# Designing a minibinder against a DUF2795 protein

The target was a DUF2795 domain-containing protein from Pseudonocardiaceae.

Target sequence: MADTSTAPVTVPEFCVHVENAFVVDRPRVADLLNAALASQARPAVFAALNRLPDRRFESLMEVLSELPDVSFGSEAP

Starting binder: SKIDDYDTEFMLMIRKKDGSYRPFEGDPAEYASPAERLAAAEKALAAGKNRAPVVVEKKDDYDLELWVALRPKPQ

The two are predicted to dock like this:
């Protein structure tokens, strides 16, 4: 099992930290960052958020389209 | 592009009425048949997207979405 401090970020983890940002219409990166701060996200989540373009997003799926390396989660091959 | 050139991943996601999301702990195979999962993947590929949602259940308080992700297979 992966150590969470160095493990790749997955969509479930990312979602837990940014999900409440979508209660505002079309959140920007700052809204996502504030949600991640409030939920005490680990540094890897912030690193992912910092890779986003500073634009408004219509949905979580749209955010994740900018982060193709954030996978849905590990499965055994 | 052919779907066989990609690995696919599936997960379930709750989309609440207020716009927020919550990962749903369930097996995608219990909520979408193999044909439905393939159709979701082919739709994403046809749209040129690496990810897409498909609503699989509509409830009064939320939608249950099947999410698909496409990842090119390693060389």
């Amino acid at each position: 099992m992966a150590d969470t401090s160095t493990a790749p970020v997955t969509v479930p983890e990312f979602c837990v930290h940014v999900e409440n940002a979508f209660v505002v219409d079309r959140p920007r990166v700052a809204d996502l960052l504030n949600a991640a701060l409030a939920s005490q996200a680990r540094p890897a989540v912030f690193a992912a958020l910092n890779r986003l373009p500073d634009r408004r997003f219509e949905s979580l799926m749209e955010v994740l389209s900018e982060l193709p390396d954030v996978s849905f989660g590990s499965e055994a091959p | 592009s052919k779907i066989d050139d990609y690995d696919t991943e599936f997960m379930l996601m709750i989309r609440k009425k207020d716009g927020s999301y919550r990962p749903f702990e369930g097996d995608p195979a219990e909520y979408a048949s193999p044909a439905e999962r393939l159709a979701a993947a082919e739709k994403a590929l046809a749209a040129g997207k690496n990810r897409a949602p498909v609503v699989v259940e509509k409830k009064d308080d939320y939608d249950l979405e099947l999410w698909v992700a496409l990842r090119p297979k390693p060389q």

Every structure and binding outcome here was predicted by modelling, not measured.

## 1. Ser20Arg + Asn50Trp

As a result of Ser20Arg + Asn50Trp, much predicted affinity was lost relative to the starting baseline. Binder Ser20, on strand 2, had grazed target Glu19, Asn20, Phe22 and Val23, while binder Asn50 lay in a loop near target Ser65 and Pro68. Tryptophan may have crowded that loop, but the candidate could not be placed reliably, and neither mutation was isolated.

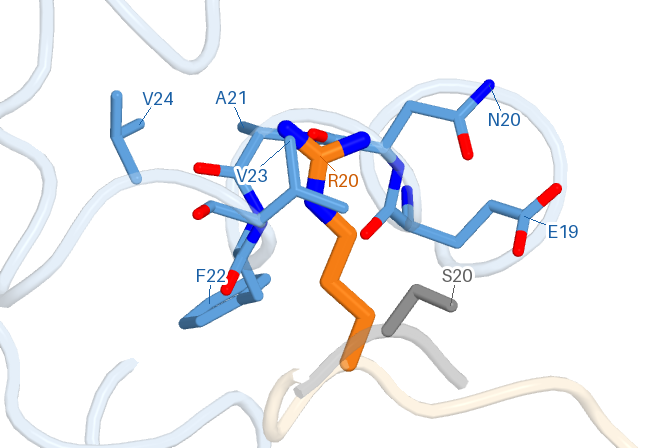
Ser20Arg overlaid on the baseline pose near target Glu19 and Phe22, with the old side chain gray, the new one orange and target residues blue. Each close-up shows one of several predicted models, with close polar atoms joined by dashes; the text goes by what most predictions agree on, which may be fewer bonds.

## 2. Glu9Ile + Phe10Lys + Arg51Met

Under these mutations, predicted affinity went down sharply, leaving no dependable binding mode. Binder Arg51, on strand 3, had rested against target Met61 and Leu64 and hydrogen-bonded to the backbone of target Leu67, Pro68 and Val70. On strand 1, binder Glu9 had bonded to the backbone of target Phe72, which binder Phe10 only brushed. Methionine and isoleucine side chains cannot supply those bonds, a likely cause.

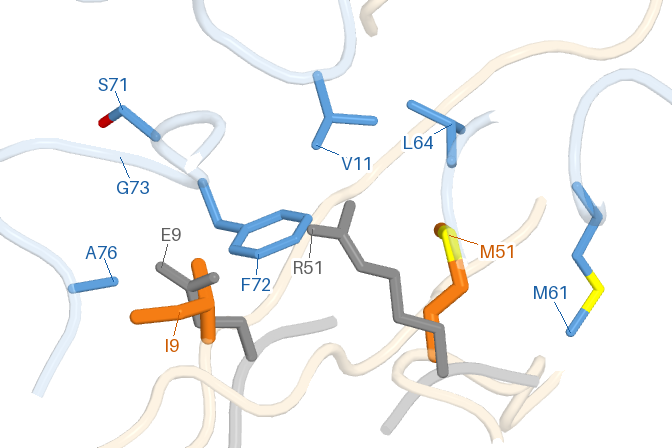
Arg51Met + Glu9Ile with target Met61, Leu64 and Phe72.

## 3. Glu9Ala + Gly19Asp + Tyr21Leu

With this trio applied, predicted binding was greatly reduced. Binder Tyr21, on strand 2, had lain against target Phe22 and Leu60, hydrogen-bonding to the latter's backbone. Leucine lacks its ring and hydroxyl, and alanine removed most of binder Glu9's side chain. Binder Asp19 also added charge near target Phe22. No trustworthy complex emerged to separate these explanations.

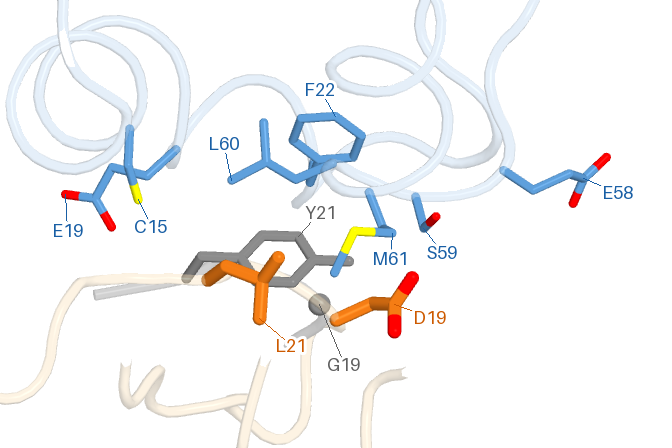
Tyr21Leu + Gly19Asp overlaid on the baseline pose near target Phe22 and Leu60.

## 4. Met13Val + Arg51Val + Val68Ser

As a result of these mutations, modelled affinity was largely lost, along with a clear pose. Valine has neither the reach nor the hydrogen-bond donors of binder Arg51, which probably mattered. Shortening binder Met13 beside target Cys15, or making binder Val68 polar near target Phe72, may have contributed.

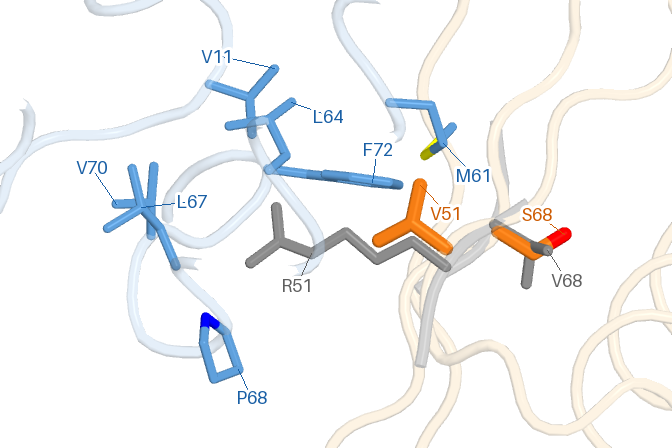
Arg51Val + Val68Ser overlaid on the baseline pose near target Leu64, Val70 and Phe72.

## 5. Met11Phe + Pro53Val

Under Met11Phe + Pro53Val, expected affinity went far down, and placement became uncertain. Binder Met11, on strand 1, had nestled among target Val11, Pro12 and Phe72, where a rigid ring may fit less well than a flexible chain. The change at binder Pro53, which had met target Met61, could also have been responsible.

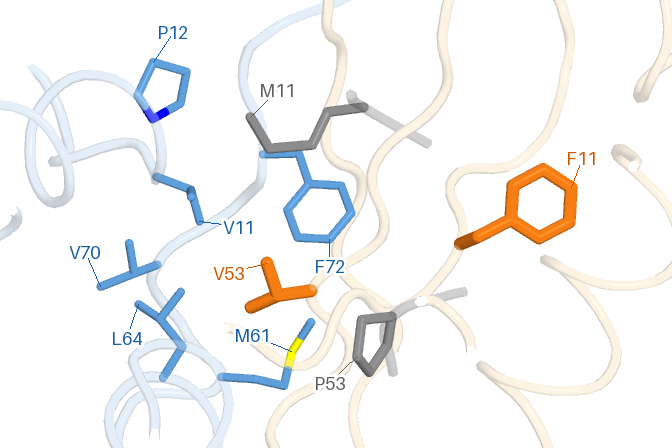
Met11Phe + Pro53Val overlaid on the baseline pose near target Val11, Met61 and Phe72.

## 6. Asp18Glu + Gly19Ser + Val68Leu

With these mutations applied, computed binding was severely reduced. Binder Asp18 had touched target Val23, while binder Gly19 and Val68 only skimmed target Phe22 and Phe72, respectively. Such modest contacts did not explain why the candidate found no reliable position.

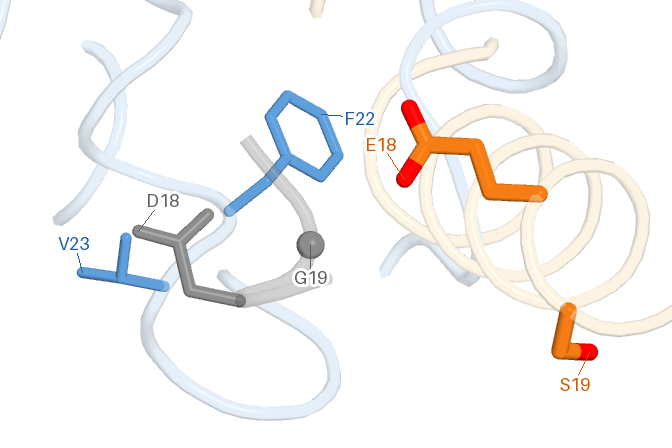
Asp18Glu + Gly19Ser overlaid on the baseline pose near target Phe22 and Val23.

## 7. Ser20Leu + Val68Lys

As a result of Ser20Leu + Val68Lys, a great deal of predicted affinity was lost. Binder Leu20 brought a nonpolar group near target Glu19 and Asn20, and binder Lys68 put a charge into a hydrophobic stretch of strand 4. Either might have been unfavorable, but the new contacts could not be established.

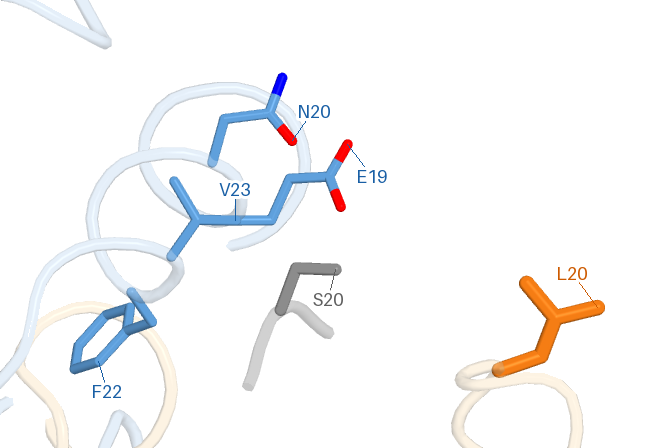
Ser20Leu overlaid on the baseline pose near target Glu19 and Asn20.

## 8. Glu9Asn + Met11Trp

Under Glu9Asn + Met11Trp, modelled affinity fell steeply, with no convincing complex. Tryptophan was plausibly too large for binder Met11's place among target Val11, Pro12 and Phe72. The shorter binder Asn9 may also have failed to reach the backbone of target Phe72.

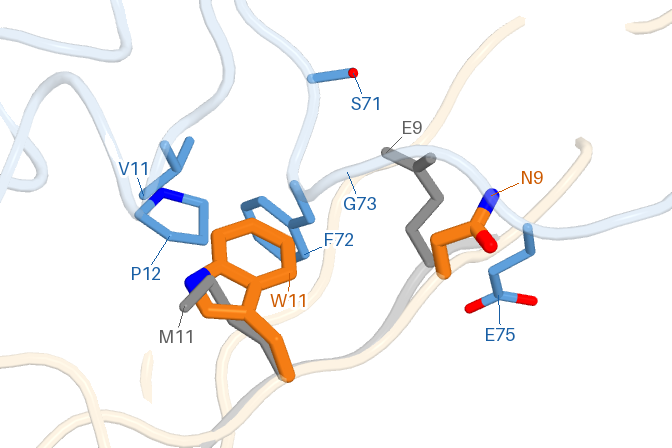
Met11Trp + Glu9Asn overlaid on the baseline pose near target Val11, Pro12 and Phe72.

## 9. Met11Leu + Asp18Met

With Met11Leu + Asp18Met applied, predicted binding was much reduced and the pose was unresolved. Leucine kept binder position 11 hydrophobic, so its branched shape may have been the difficulty. However, binder Asp18 lost its charge beside target Val23 at the same time. The starting design remained the baseline.

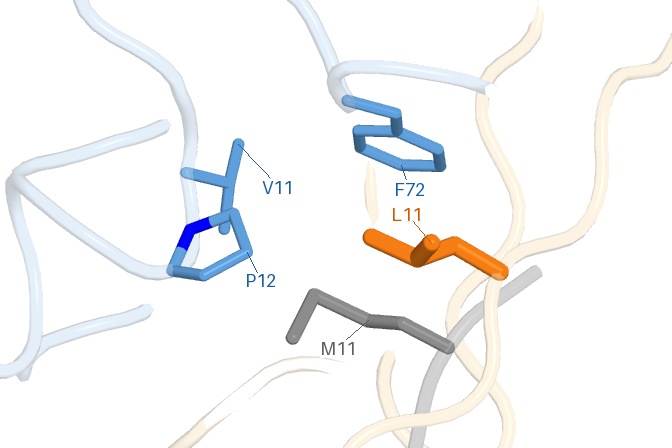
Met11Leu with target Val11, Pro12 and Phe72.

## 10. Pro23Arg + Pro53Gln

As a result of Pro23Arg + Pro53Gln, predicted affinity was gained, and this candidate became the baseline. Binder Pro23 had sat against target Pro12 and Cys15. Arginine kept the Pro12 contact and reached the backbone of target Gly73 with a hydrogen bond, while binder Gln53 still met target Met61. Removing prolines may also have suited both strands, though neither mutation could be credited alone.

Elsewhere, binder Trp67 exchanged target Leu60 for Cys15, and binder Met13 and Tyr21 lost their packing against target Cys15 and Phe22, respectively.

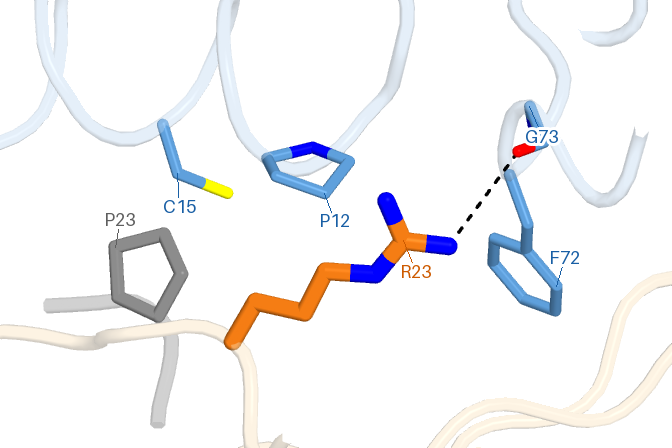
Pro23Arg with target Pro12, Cys15 and Gly73.

## 11. Phe10Met + Ser20Asp + Asn50His

Under these mutations, expected affinity dropped far below the new baseline, and no firm pose remained. In that baseline, binder Asn50 hydrogen-bonded to the backbone of target Ser65 and leaned on target Pro68, an arrangement histidine may not reproduce. Binder Asp20 could also have repelled target Glu19. Binder Phe10 had only grazed target Phe72.

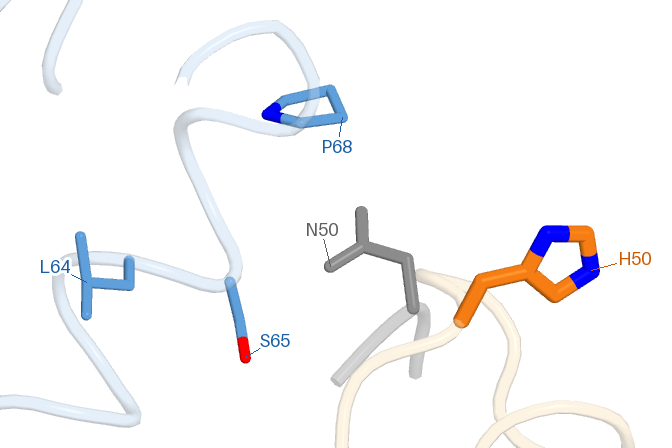
Asn50His with target Leu64, Ser65 and Pro68.

## 12. Met13Val + Lys49Arg + Arg51Trp

With this set applied, modelled binding was heavily reduced and the geometry became doubtful. Binder Arg51 had been bonding to the backbone of target Leu64, Leu67 and Val70, a network that tryptophan's bulky ring probably could not maintain. Binder Met13 and Lys49 had made only glancing contact with target Cys15 and Ser65, respectively.

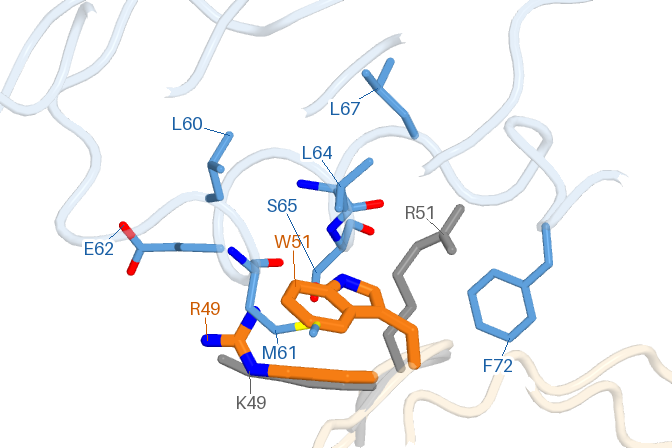
Arg51Trp + Lys49Arg overlaid on the baseline pose near target Leu64, Ser65 and Leu67.

## 13. Met11Trp + Lys49Asn

As a result of Met11Trp + Lys49Asn, much computed affinity was lost, and the binder lacked a credible placement. Binder Lys49 had scarcely reached target Ser65, so crowding of target Val11, Pro12 and Phe72 by tryptophan seemed the likelier cause, consistent with candidate 8.

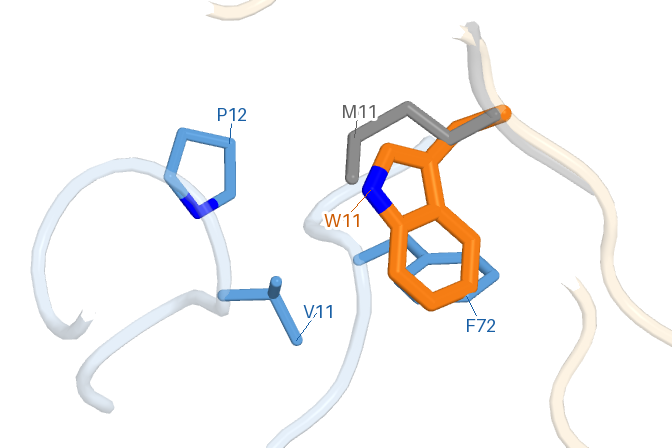
Met11Trp overlaid on the baseline pose near target Val11, Pro12 and Phe72.

## 14. Ser20Gln + Tyr21Arg + Arg71Asn

Under these mutations, predicted affinity went down greatly, leaving the new contacts undetermined. Binder Tyr21 had covered target Leu60 and made a backbone hydrogen bond to target Glu19. Arginine probably suited the leucine less well than an aromatic ring did. Binder Ser20 had only brushed target Glu19, and binder Arg71 had no lasting partner on the target.

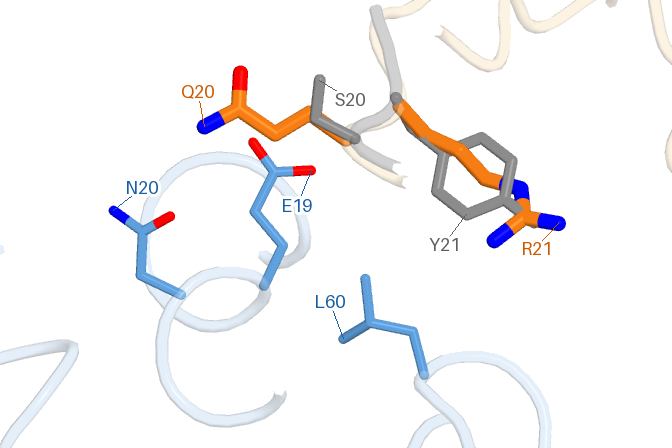
Tyr21Arg + Ser20Gln overlaid on the baseline pose near target Glu19 and Leu60.

## 15. Asp5Gly + Glu25Pro + Arg71Lys

With these mutations applied, predicted binding was enhanced, and all three entered the baseline. None of these binder positions held a persistent target contact before or after, although binder Pro25 now skimmed target Glu75. Elsewhere, binder Arg22 gained packing against target Val16. The contacts explained little, but shedding negative charge may have helped against this acidic target.

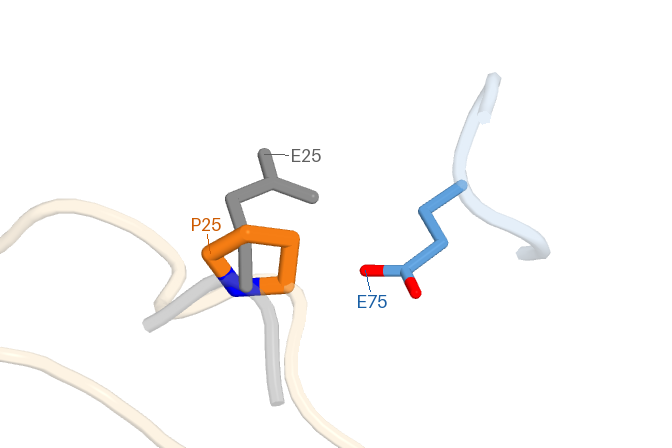
Glu25Pro with target Glu75.

## 16. Asp18Ser + Ser20Arg + Leu70Ile

As a result of this trio, further modelled affinity was gained, and the mutations were kept. Binder Arg20 lay against target Glu19, which serine had hardly reached, plausibly adding charge attraction. Binder positions 18 and 70 had no consistent target contact before or after. Binder Asn50 and Arg51 gained packing against target Ser65, with Asn50 adding a hydrogen bond. Ser20Arg had also appeared in candidate 1, so that loss more likely reflected Asn50Trp or the different baseline.

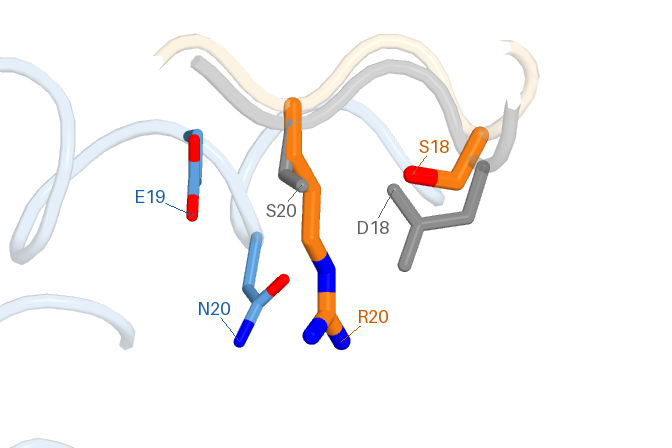
Ser20Arg + Asp18Ser with target Glu19 and Asn20.

## What the predictions favored

Candidate 16 was the best overall, with far stronger predicted binding than the start and a confidently modelled interface. It carried Asp5Gly + Asp18Ser + Ser20Arg + Pro23Arg + Glu25Pro + Pro53Gln + Leu70Ile + Arg71Lys.

Final binder: SKIDGYDTEFMLMIRKKSGRYRRFPGDPAEYASPAERLAAAEKALAAGKNRAQVVVEKKDDYDLELWVAIKPKPQ

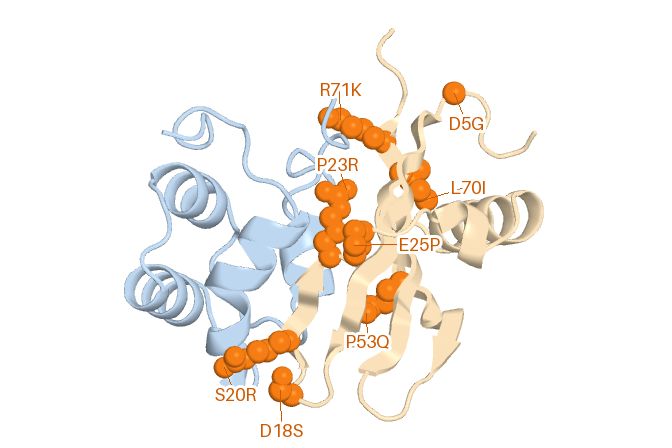
The final complex, with the target pale blue, the binder pale orange and side chains that differ from the start as orange spheres.

The predictions favored a hydrophobic center. Flexible binder Met11 fitted among target Val11, Pro12 and Phe72, and aromatic binder Tyr21 covered target Cys15 and Leu60. Binder Trp67 spanned target Val11, Cys15, Met61, Leu64 and Phe72, while binder Glu9 and Ala69 also met that phenylalanine. Trp67 and Ala69 were never varied, so their importance rested on contacts alone.

Around this center, the models favored hydrogen-bond donors: arginines at binder positions 23 and 51 for the target's backbone, and binder Asn50 for target Ser65. Positive charge appeared to suit the acidic rim, where binder Arg20 lay against target Glu19, and binder Arg22 and Lys71 formed salt bridges with target Glu19 and Asp69, respectively.

The predictions disfavored every candidate that replaced binder Glu9, Met11, Tyr21, Asn50, Arg51 or Val68. Because mutations always came in groups, individual blame remained an inference. The clearest changes to avoid were rings or branching at binder position 11, loss of the aromatic ring at 21, and loss of arginine at 51.